# Side-chain replacements in a minibinder against a C-type lectin domain-containing protein

The target is a C-type lectin domain-containing protein from Percomorphaceae.

Target sequence: QCSRCLPGWKEHASRCFFLSSVDKTWENARINCLDHKGDLAVVHNAEDQAFLTNMTFQFKKANPAWIGLQDLVKEGNFFWVNGDKLKLDVRFWRPGEPNNSVATWDTDQAGQDCVSMVPPDVVGPEGWMNNWDDISCTGKRHYICE

Starting binder sequence: QSQRETFRRLARYLMRIARLYAEQRARLSEEELRRIIGRLMSTSLIIFFGRNERLVQRLVERILDILERNRDEDVIERRIREALEEGVREQ

Predicted complex (target, then binder):
């Protein structure tokens, strides 16, 4: 039960969420979430998406953040960290994403994409909900645990 | 063959996860490390084998044993790939 989240964690839909204060690669971010007996955040619906997007605005600016969506295991196919396939009706990509521009499997590092929320801070509200970006998993970003 | 290449890549990914976590959390007990790595592997295996919990758990235990008993990366990769191929036949 998550009605009493730990200090620094925020409650939503009977779940607890935490935005990191540090940047990590996707895999190291996931490991840190697992150390807190959780995992990277999963978006189940638009309400989750809106809550998590708002959460990325701490300290008066947007903080791009990893979520638990990736195609590392099966290239070209996005799965959540809980093993669920990305649903057709629960997709909040930025316009033009996923672009698959680095989806080559003949080099282990170049063909791997992870998903970050990148809320707009200079573009205006049109991208508030549609803010997922698929980028190299070796990039360092804040991350959201749940 | 296509399945063999797919499972070779999955084996490499599982090996990478195990190394990355072990390098970052060297202070954990062996039991805790095994449990956490096993959970990471389970979520990856579910993608290929579905939520067949008994099969996925057997594969996790076998892969962890292979990682613990071998040091040669080529041997580890081959043995994990073979275990995955056996898992398909057990479905």
């Amino acid at each position: 039960q998550c009605s009493r989240c730990l200090p620094g964690w925020k409650e939503h839909a009977s779940r607890c969420f935490f935005l990191s204060s540090v940047d990590k690669t996707w895999e190291n971010a996931r490991i840190n979430c697992l150390d807190h007996k959780g995992d990277l955040a999963v978006v189940h619906n638009a309400e989750d998406q809106a809550f998590l997007t708002n959460m990325t605005f701490q300290f008066k600016k947007a903080n791009p953040a990893w979520i638990g969506l990736q195609d590392l295991v099966k290239e070209g196919n996005f799965f959540w960290v809980n093993g669920d396939k990305l649903k057709l009706d629960v997709r909040f990509w930025r316009p033009g994403e996923p672009n698959n521009s680095v989806a080559t499997w003949d080099t282990d590092q170049a063909g791997q994409d992870c998903v970050s929320m990148v809320p707009p801070d200079v573009v205006g509200p049109e991208g508030w909900m549609n803010n997922w970006d698929d980028i190299s998993c070796t990039g360092k970003r804040h991350y959201i645990c749940e | 063959q296509s399945q063999r290449e797919t499972f070779r890549r999955l084996a490499r990914y599982l090996m990478r996860i195990a190394r990355l976590y072990a390098e970052q959390r060297a202070r954990l007990s062996e039991e805790e490390l095994r449990r956490i790595i096993g959970r990471l592997m389970s979520t990856s295996l579910i993608i290929f084998f579905g939520r067949n919990e008994r099969l996925v758990q057997r594969l996790v235990e076998r892969i962890l044993d292979i990682l613990e008993r071998n040091r040669d990366e080529d041997v580890i990769e081959r043995r994990i790939r073979e275990a995955l191929e056996e898992g398909v036949r057990e479905q």

All structures and outcomes described here are computed predictions, and none is an experimental measurement.

## Trial 1: L20H

The binder replacement L20H ranks worse than the starting design, which remains the parent sequence. L20, in helix 1, rests against target E27 and I31, whereas the histidine variant cannot be placed reliably. A polar ring probably suits this nonpolar contact less well than leucine.

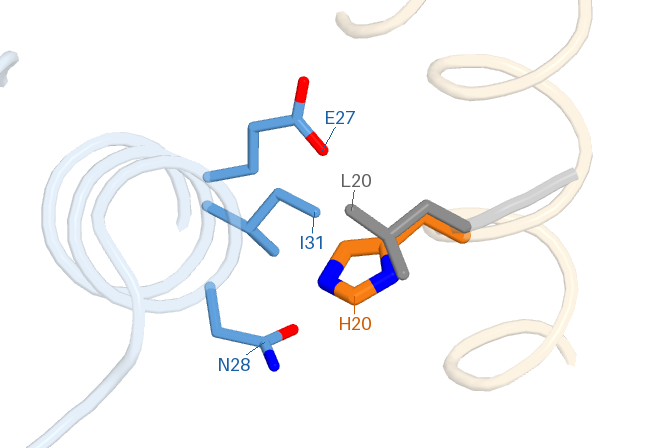
L20H with target E27, N28 and I31, showing the old side chain in gray, the new one in orange and target residues in blue. Only one of the repeated predictions is pictured each time, with dashes for its possible hydrogen bonds; the description keeps to bonds found in a majority of the models.

## Trial 2: E5R, Y13R and I36R

Together, E5R, Y13R and I36R are expected to enhance affinity, and all three enter the parent sequence. In helix 1, R13 keeps the tyrosine's contacts with target L72 and V73 and takes over from binder R16 a salt bridge to target E27, despite lying near the positive target R30. In helix 2, R36 trades contact with target L34 for a salt bridge to D35. Binder R5 has no consistent partner. Charge pairing may explain the gain, but no replacement can be credited alone.

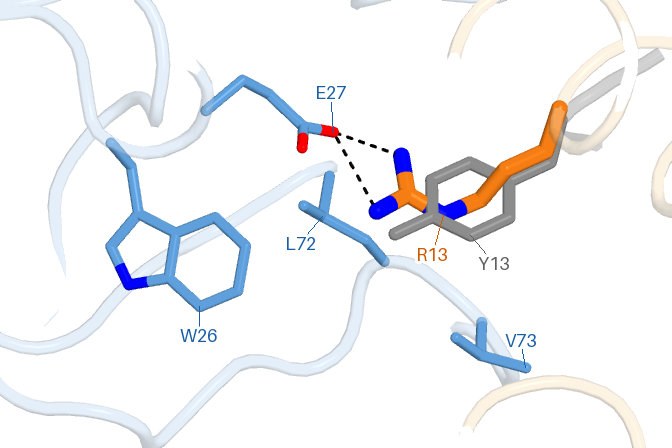
Y13R with target W26, E27, L72 and V73.

## Trial 3: Y21W, R25D and L40Y

With Y21W, R25D and L40Y, the modelled interface deteriorates sharply, and the set is discarded. In the parent sequence, Y21 touches target I31 and L34, R25 engages target I31, N32 and D35, and L40 lies against target R30 and L34. The variant has no dependable binding mode. Larger rings may crowd these sites, and aspartate may repel target D35, but the effects cannot be separated.

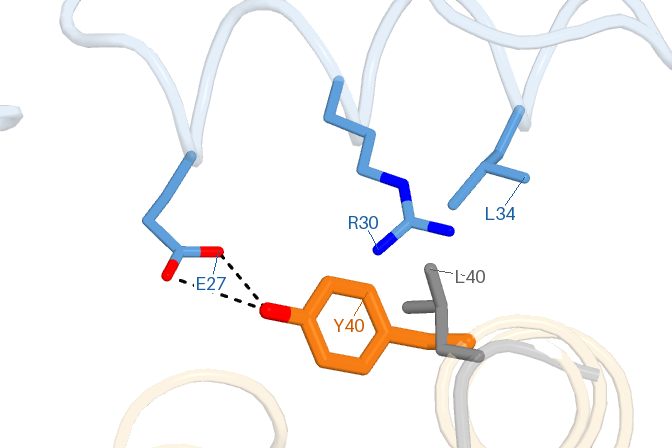
L40Y with target E27, R30 and L34.

## Trial 4: L40E

L40E is predicted to be very harmful and is not kept. Without the helix 2 leucine against target R30 and L34, no reliable complex emerges. Although glutamate could in principle pair with that arginine, the cost of burying a charge probably outweighs any attraction.

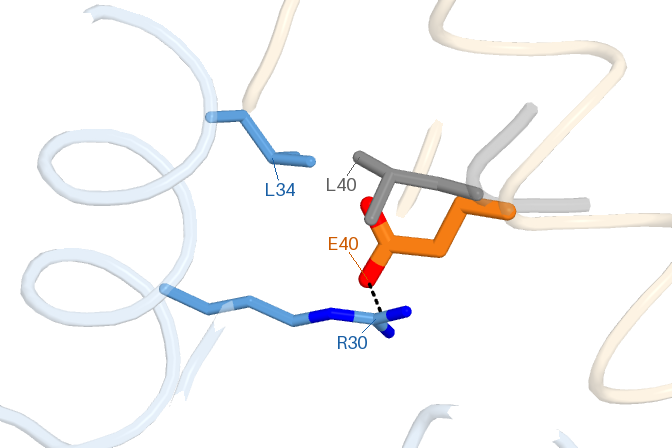
L40E with target R30 and L34.

## Trial 5: L28R, R39S and E61R

The combination of L28R, R39S and E61R ranks worse, so the parent sequence stands. Loop residue R28 gains a salt bridge to target D35, position 39 only grazes the target before and after, and position 61 in helix 3 stays uninvolved. Binder T43 gains contacts, but R13 and F48 lose target V73, and Y21 loses target I31. These nonpolar losses may outweigh the additions.

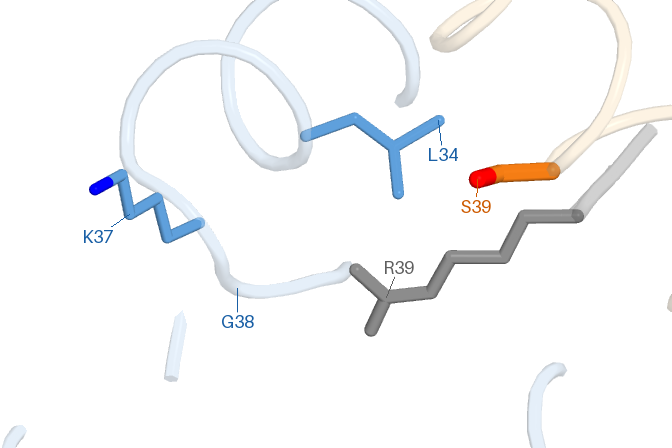
R39S with target L34, K37 and G38.

## Trial 6: I47G

I47G is expected to reduce affinity and is dropped. The helix 2 isoleucine covers target V73, K74 and F79, while glycine only brushes L72 and F79. The binder shifts, gaining a hydrogen bond to target Q70 but losing other contacts with V73 and the N82 backbone. Hydrophobic bulk here appears to help hold the helix in place.

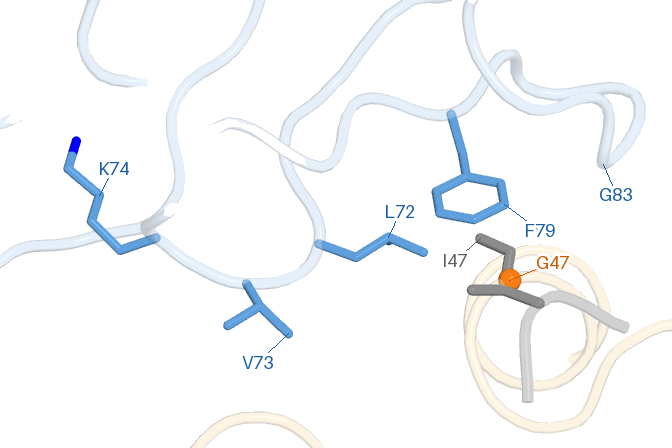
I47G with target L72, V73, K74, F79 and G83.

## Trial 7: L40R

L40R ranks far worse than the parent sequence, and leucine stays. The contacts with target R30 and L34 give way to an uncertain placement of the binder. Repulsion from target R30 may contribute, but the failure of both charges suggests that position 40 chiefly needs a nonpolar side chain.

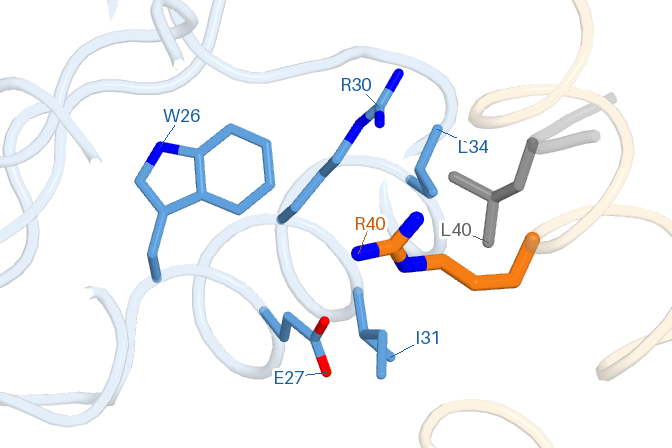
L40R with target W26, E27, R30, I31 and L34.

## Trial 8: R13F, R25M and F48I

The modelled interface deteriorates with R13F, R25M and F48I, and none is retained. F13 touches target E27 and L72, M25 touches target D35, and I48 preserves contact with target V73. Both arginines' salt bridges disappear, along with hydrogen bonds to target N32 and N82, although binder R16 pairs with target E27 again. Losing polar interactions is a plausible cause.

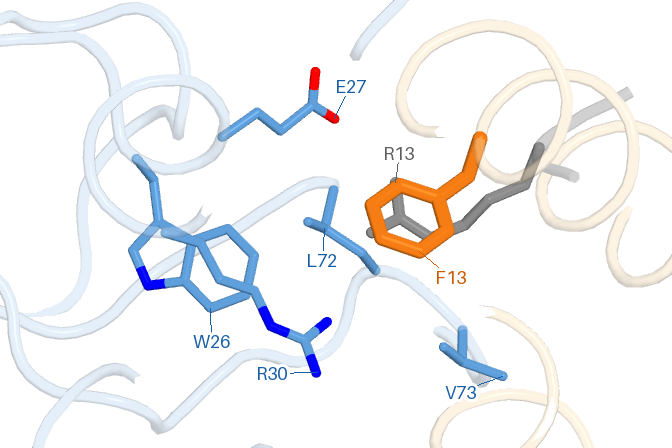
R13F with target W26, E27, R30, L72 and V73.

## Trial 9: R12N, R39W and I47Y

R12N, R39W and I47Y are jointly expected to reduce affinity greatly and are set aside. In the parent sequence, R12 pairs with target D108, R39 skims target G38, and I47 fits against target V73, K74 and F79. The variant cannot be positioned with confidence, perhaps because of the lost charge or crowding by the new rings.

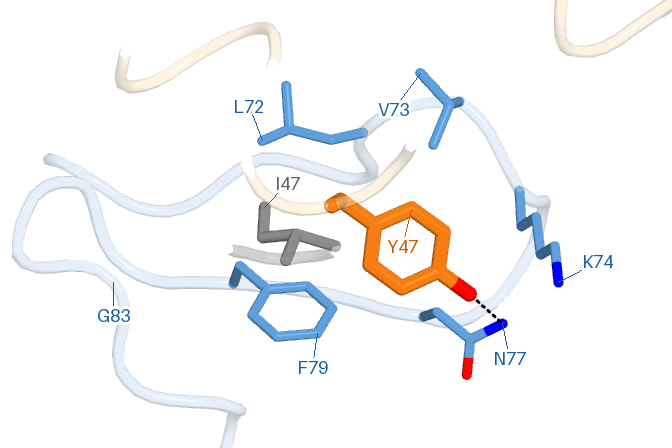
I47Y with target L72, V73, K74, N77, F79 and G83.

## Trial 10: Q24E, S42A and S44G

Q24E, S42A and S44G are predicted to be harmless but bring no gain, so the parent sequence is unchanged. Position 24 stays at the fringe near target N28, and position 42 has no lasting contact. G44 loosens contact with target V73, while binder T43 gains a hydrogen bond to the target V81 backbone. The replaced side chains seem to contribute little.

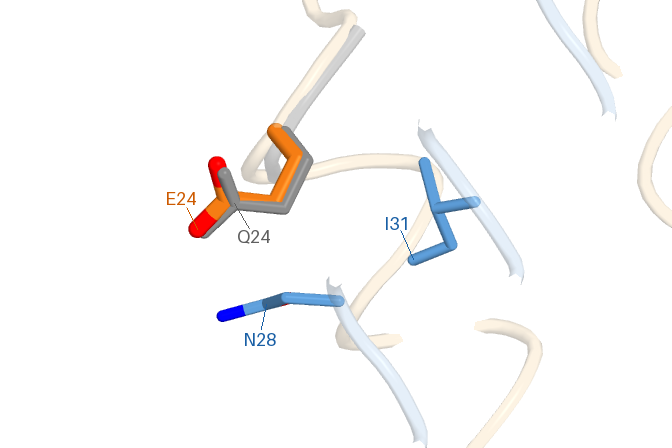
Q24E with target N28 and I31.

## Trial 11: R9Q

R9Q ranks about level with the parent sequence and is not adopted. The helix 1 arginine forms a salt bridge to target E75, whereas glutamine finds no stable partner. That bridge apparently adds little in this setting, as is common for ion pairs exposed to water.

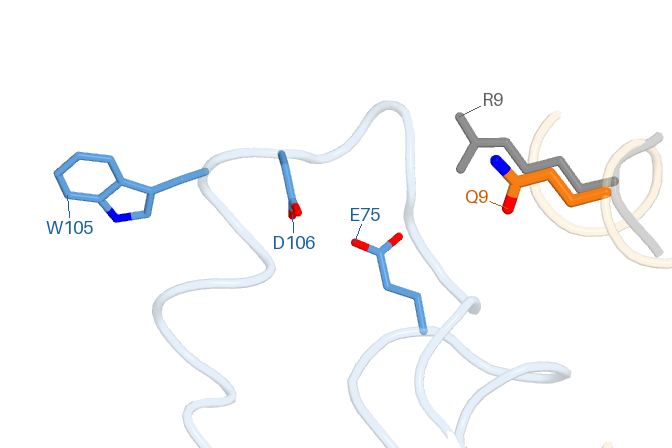
R9Q with target E75, W105 and D106.

## Trial 12: I37F

With I37F the modelled interface improves greatly, and the variant becomes the parent sequence. Neither side chain at this helix 2 position touches the target consistently here, so direct contacts do not explain the result. Elsewhere, target V73 exchanges binder R13 and F48 for T6 and R9, with R9 also bonding to its backbone, and binder Y21 loses target I31. The ring may alter how the helices fit together and so reseat helix 1.

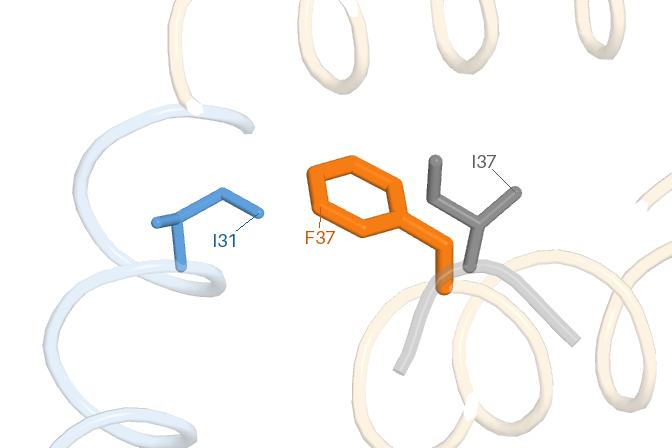
I37F with target I31.

## Trial 13: R16A

R16A is expected to leave affinity essentially unchanged and is not carried forward. Alanine removes a hydrogen bond from helix 1 to target Q112, while binder R5 gains a salt bridge to target E75. The hydrogen bond seems either dispensable or compensated.

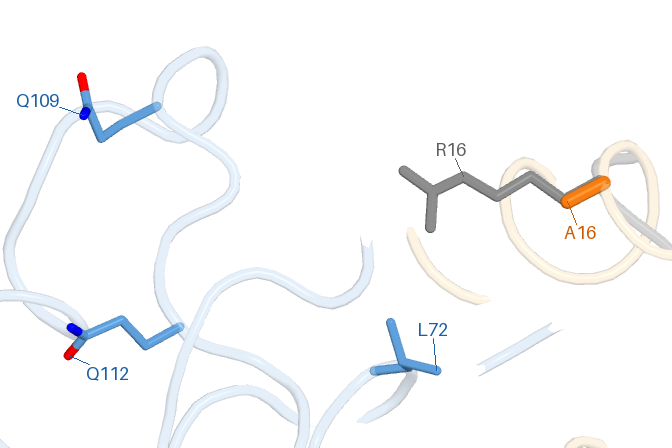
R16A with target L72, Q109 and Q112.

## Trial 14: R9F, R16M and F37I

Combining R9F, R16M and F37I is predicted to be strongly harmful, and the parent sequence stands. R9 bonds to the backbone of target D71, L72, V73 and G111 and pairs with E75, whereas F9 merely leans on target L72. M16 exchanges the bond to target Q112 for contact with E27. The binder shifts, and its T6 and L10 leave target V73. Losing the arginine network may matter, but undoing the favorable I37F could itself account for much of the decline.

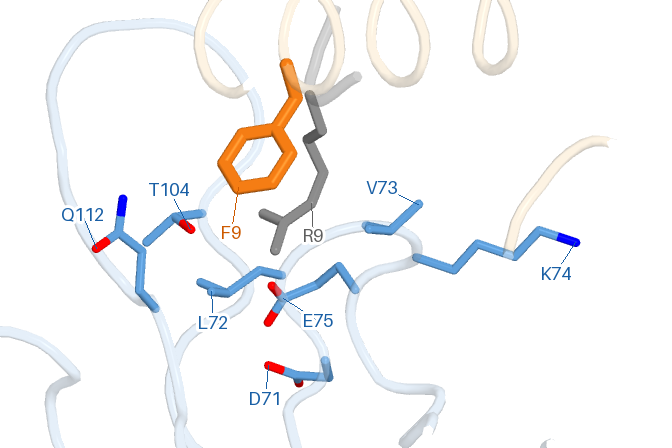
R9F with target D71, L72, V73, K74, E75, T104 and Q112.

## Trial 15: R36I

R36I, a return to the starting residue, is predicted to be helpful and joins the parent sequence. Isoleucine gives up the salt bridge to target D35 but still touches that residue and adds target L34. Nonpolar contact appears more valuable here. This hints that the gain in trial 2 comes from the other replacements, although the background now differs.

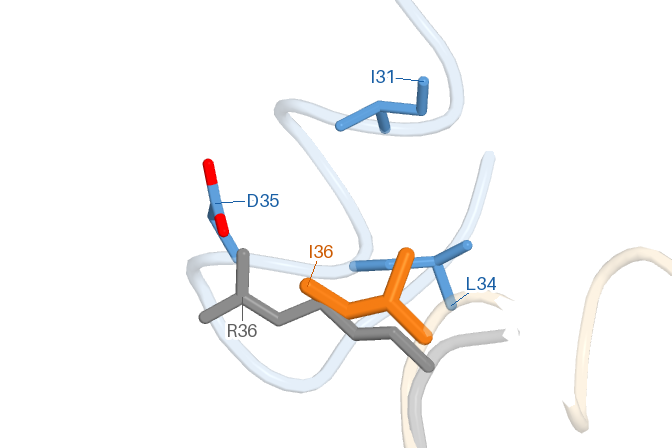
R36I with target I31, L34 and D35.

## Trial 16: R27Y, I36W and R39L

The variant carrying R27Y, I36W and R39L ranks far worse and is rejected. Y27 loses the salt bridge to target D35, and L39 keeps contact with target L34 but loses the bridge to D39. W36 touches the same residues as isoleucine, while binder R35 releases target L34 and K37. Lost charge pairing and the bulk of tryptophan may both contribute.

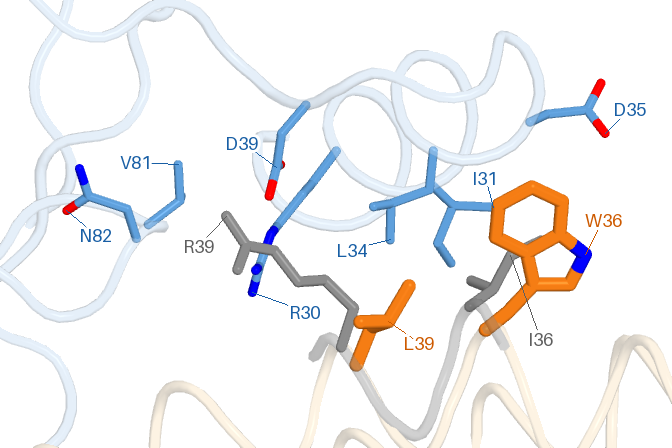
R39L and I36W with target R30, I31, L34, D35, D39, V81 and N82.

## The design carrying E5R, Y13R and I37F

The best design overall comes from trial 15. It ranks far better than the starting design, and its interface is predicted with confidence.

Final binder sequence: QSQRRTFRRLARRLMRIARLYAEQRARLSEEELRRIFGRLMSTSLIIFFGRNERLVQRLVERILDILERNRDEDVIERRIREALEEGVREQ

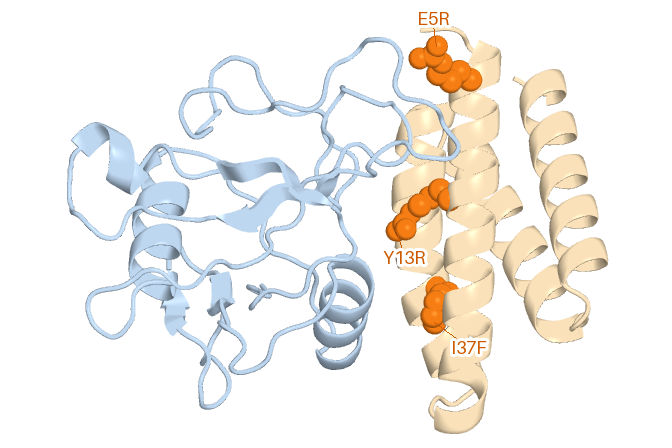
The whole final complex, with the target in pale blue, the binder in pale orange and side chains that differ from the start as orange spheres.

## What the predictions favor

The predictions favor nonpolar coverage of two target patches. Around target I31 and L34, they prefer leucine at binder positions 20 and 40 and isoleucine over arginine at 36. Phenylalanine at 37 gives the largest single gain, possibly indirectly, although it does touch target I31 in the final model. Around target V73 and F79, they favor the hydrophobic bulk of binder I47, with T6 and L10 also meeting target V73.

Binder arginines border these patches: R9, R13, R27, R39 and R51 pair with target E75, E27, D35, D39 and D84, respectively. Their individual value is less certain, since R51 is untested, R9Q is neutral before F37 is present, and the unfavorable removals all come in groups. Binder positions 16, 24, 42 and 44 tolerate R16A and the combined Q24E, S42A and S44G.

The predictions argue against either charge at binder position 40, histidine at 20 and glycine at 47. They also disfavor the tested combinations that remove interface arginines while adding aromatic rings, and suggest that an extra salt bridge need not repay the loss of hydrophobic contact.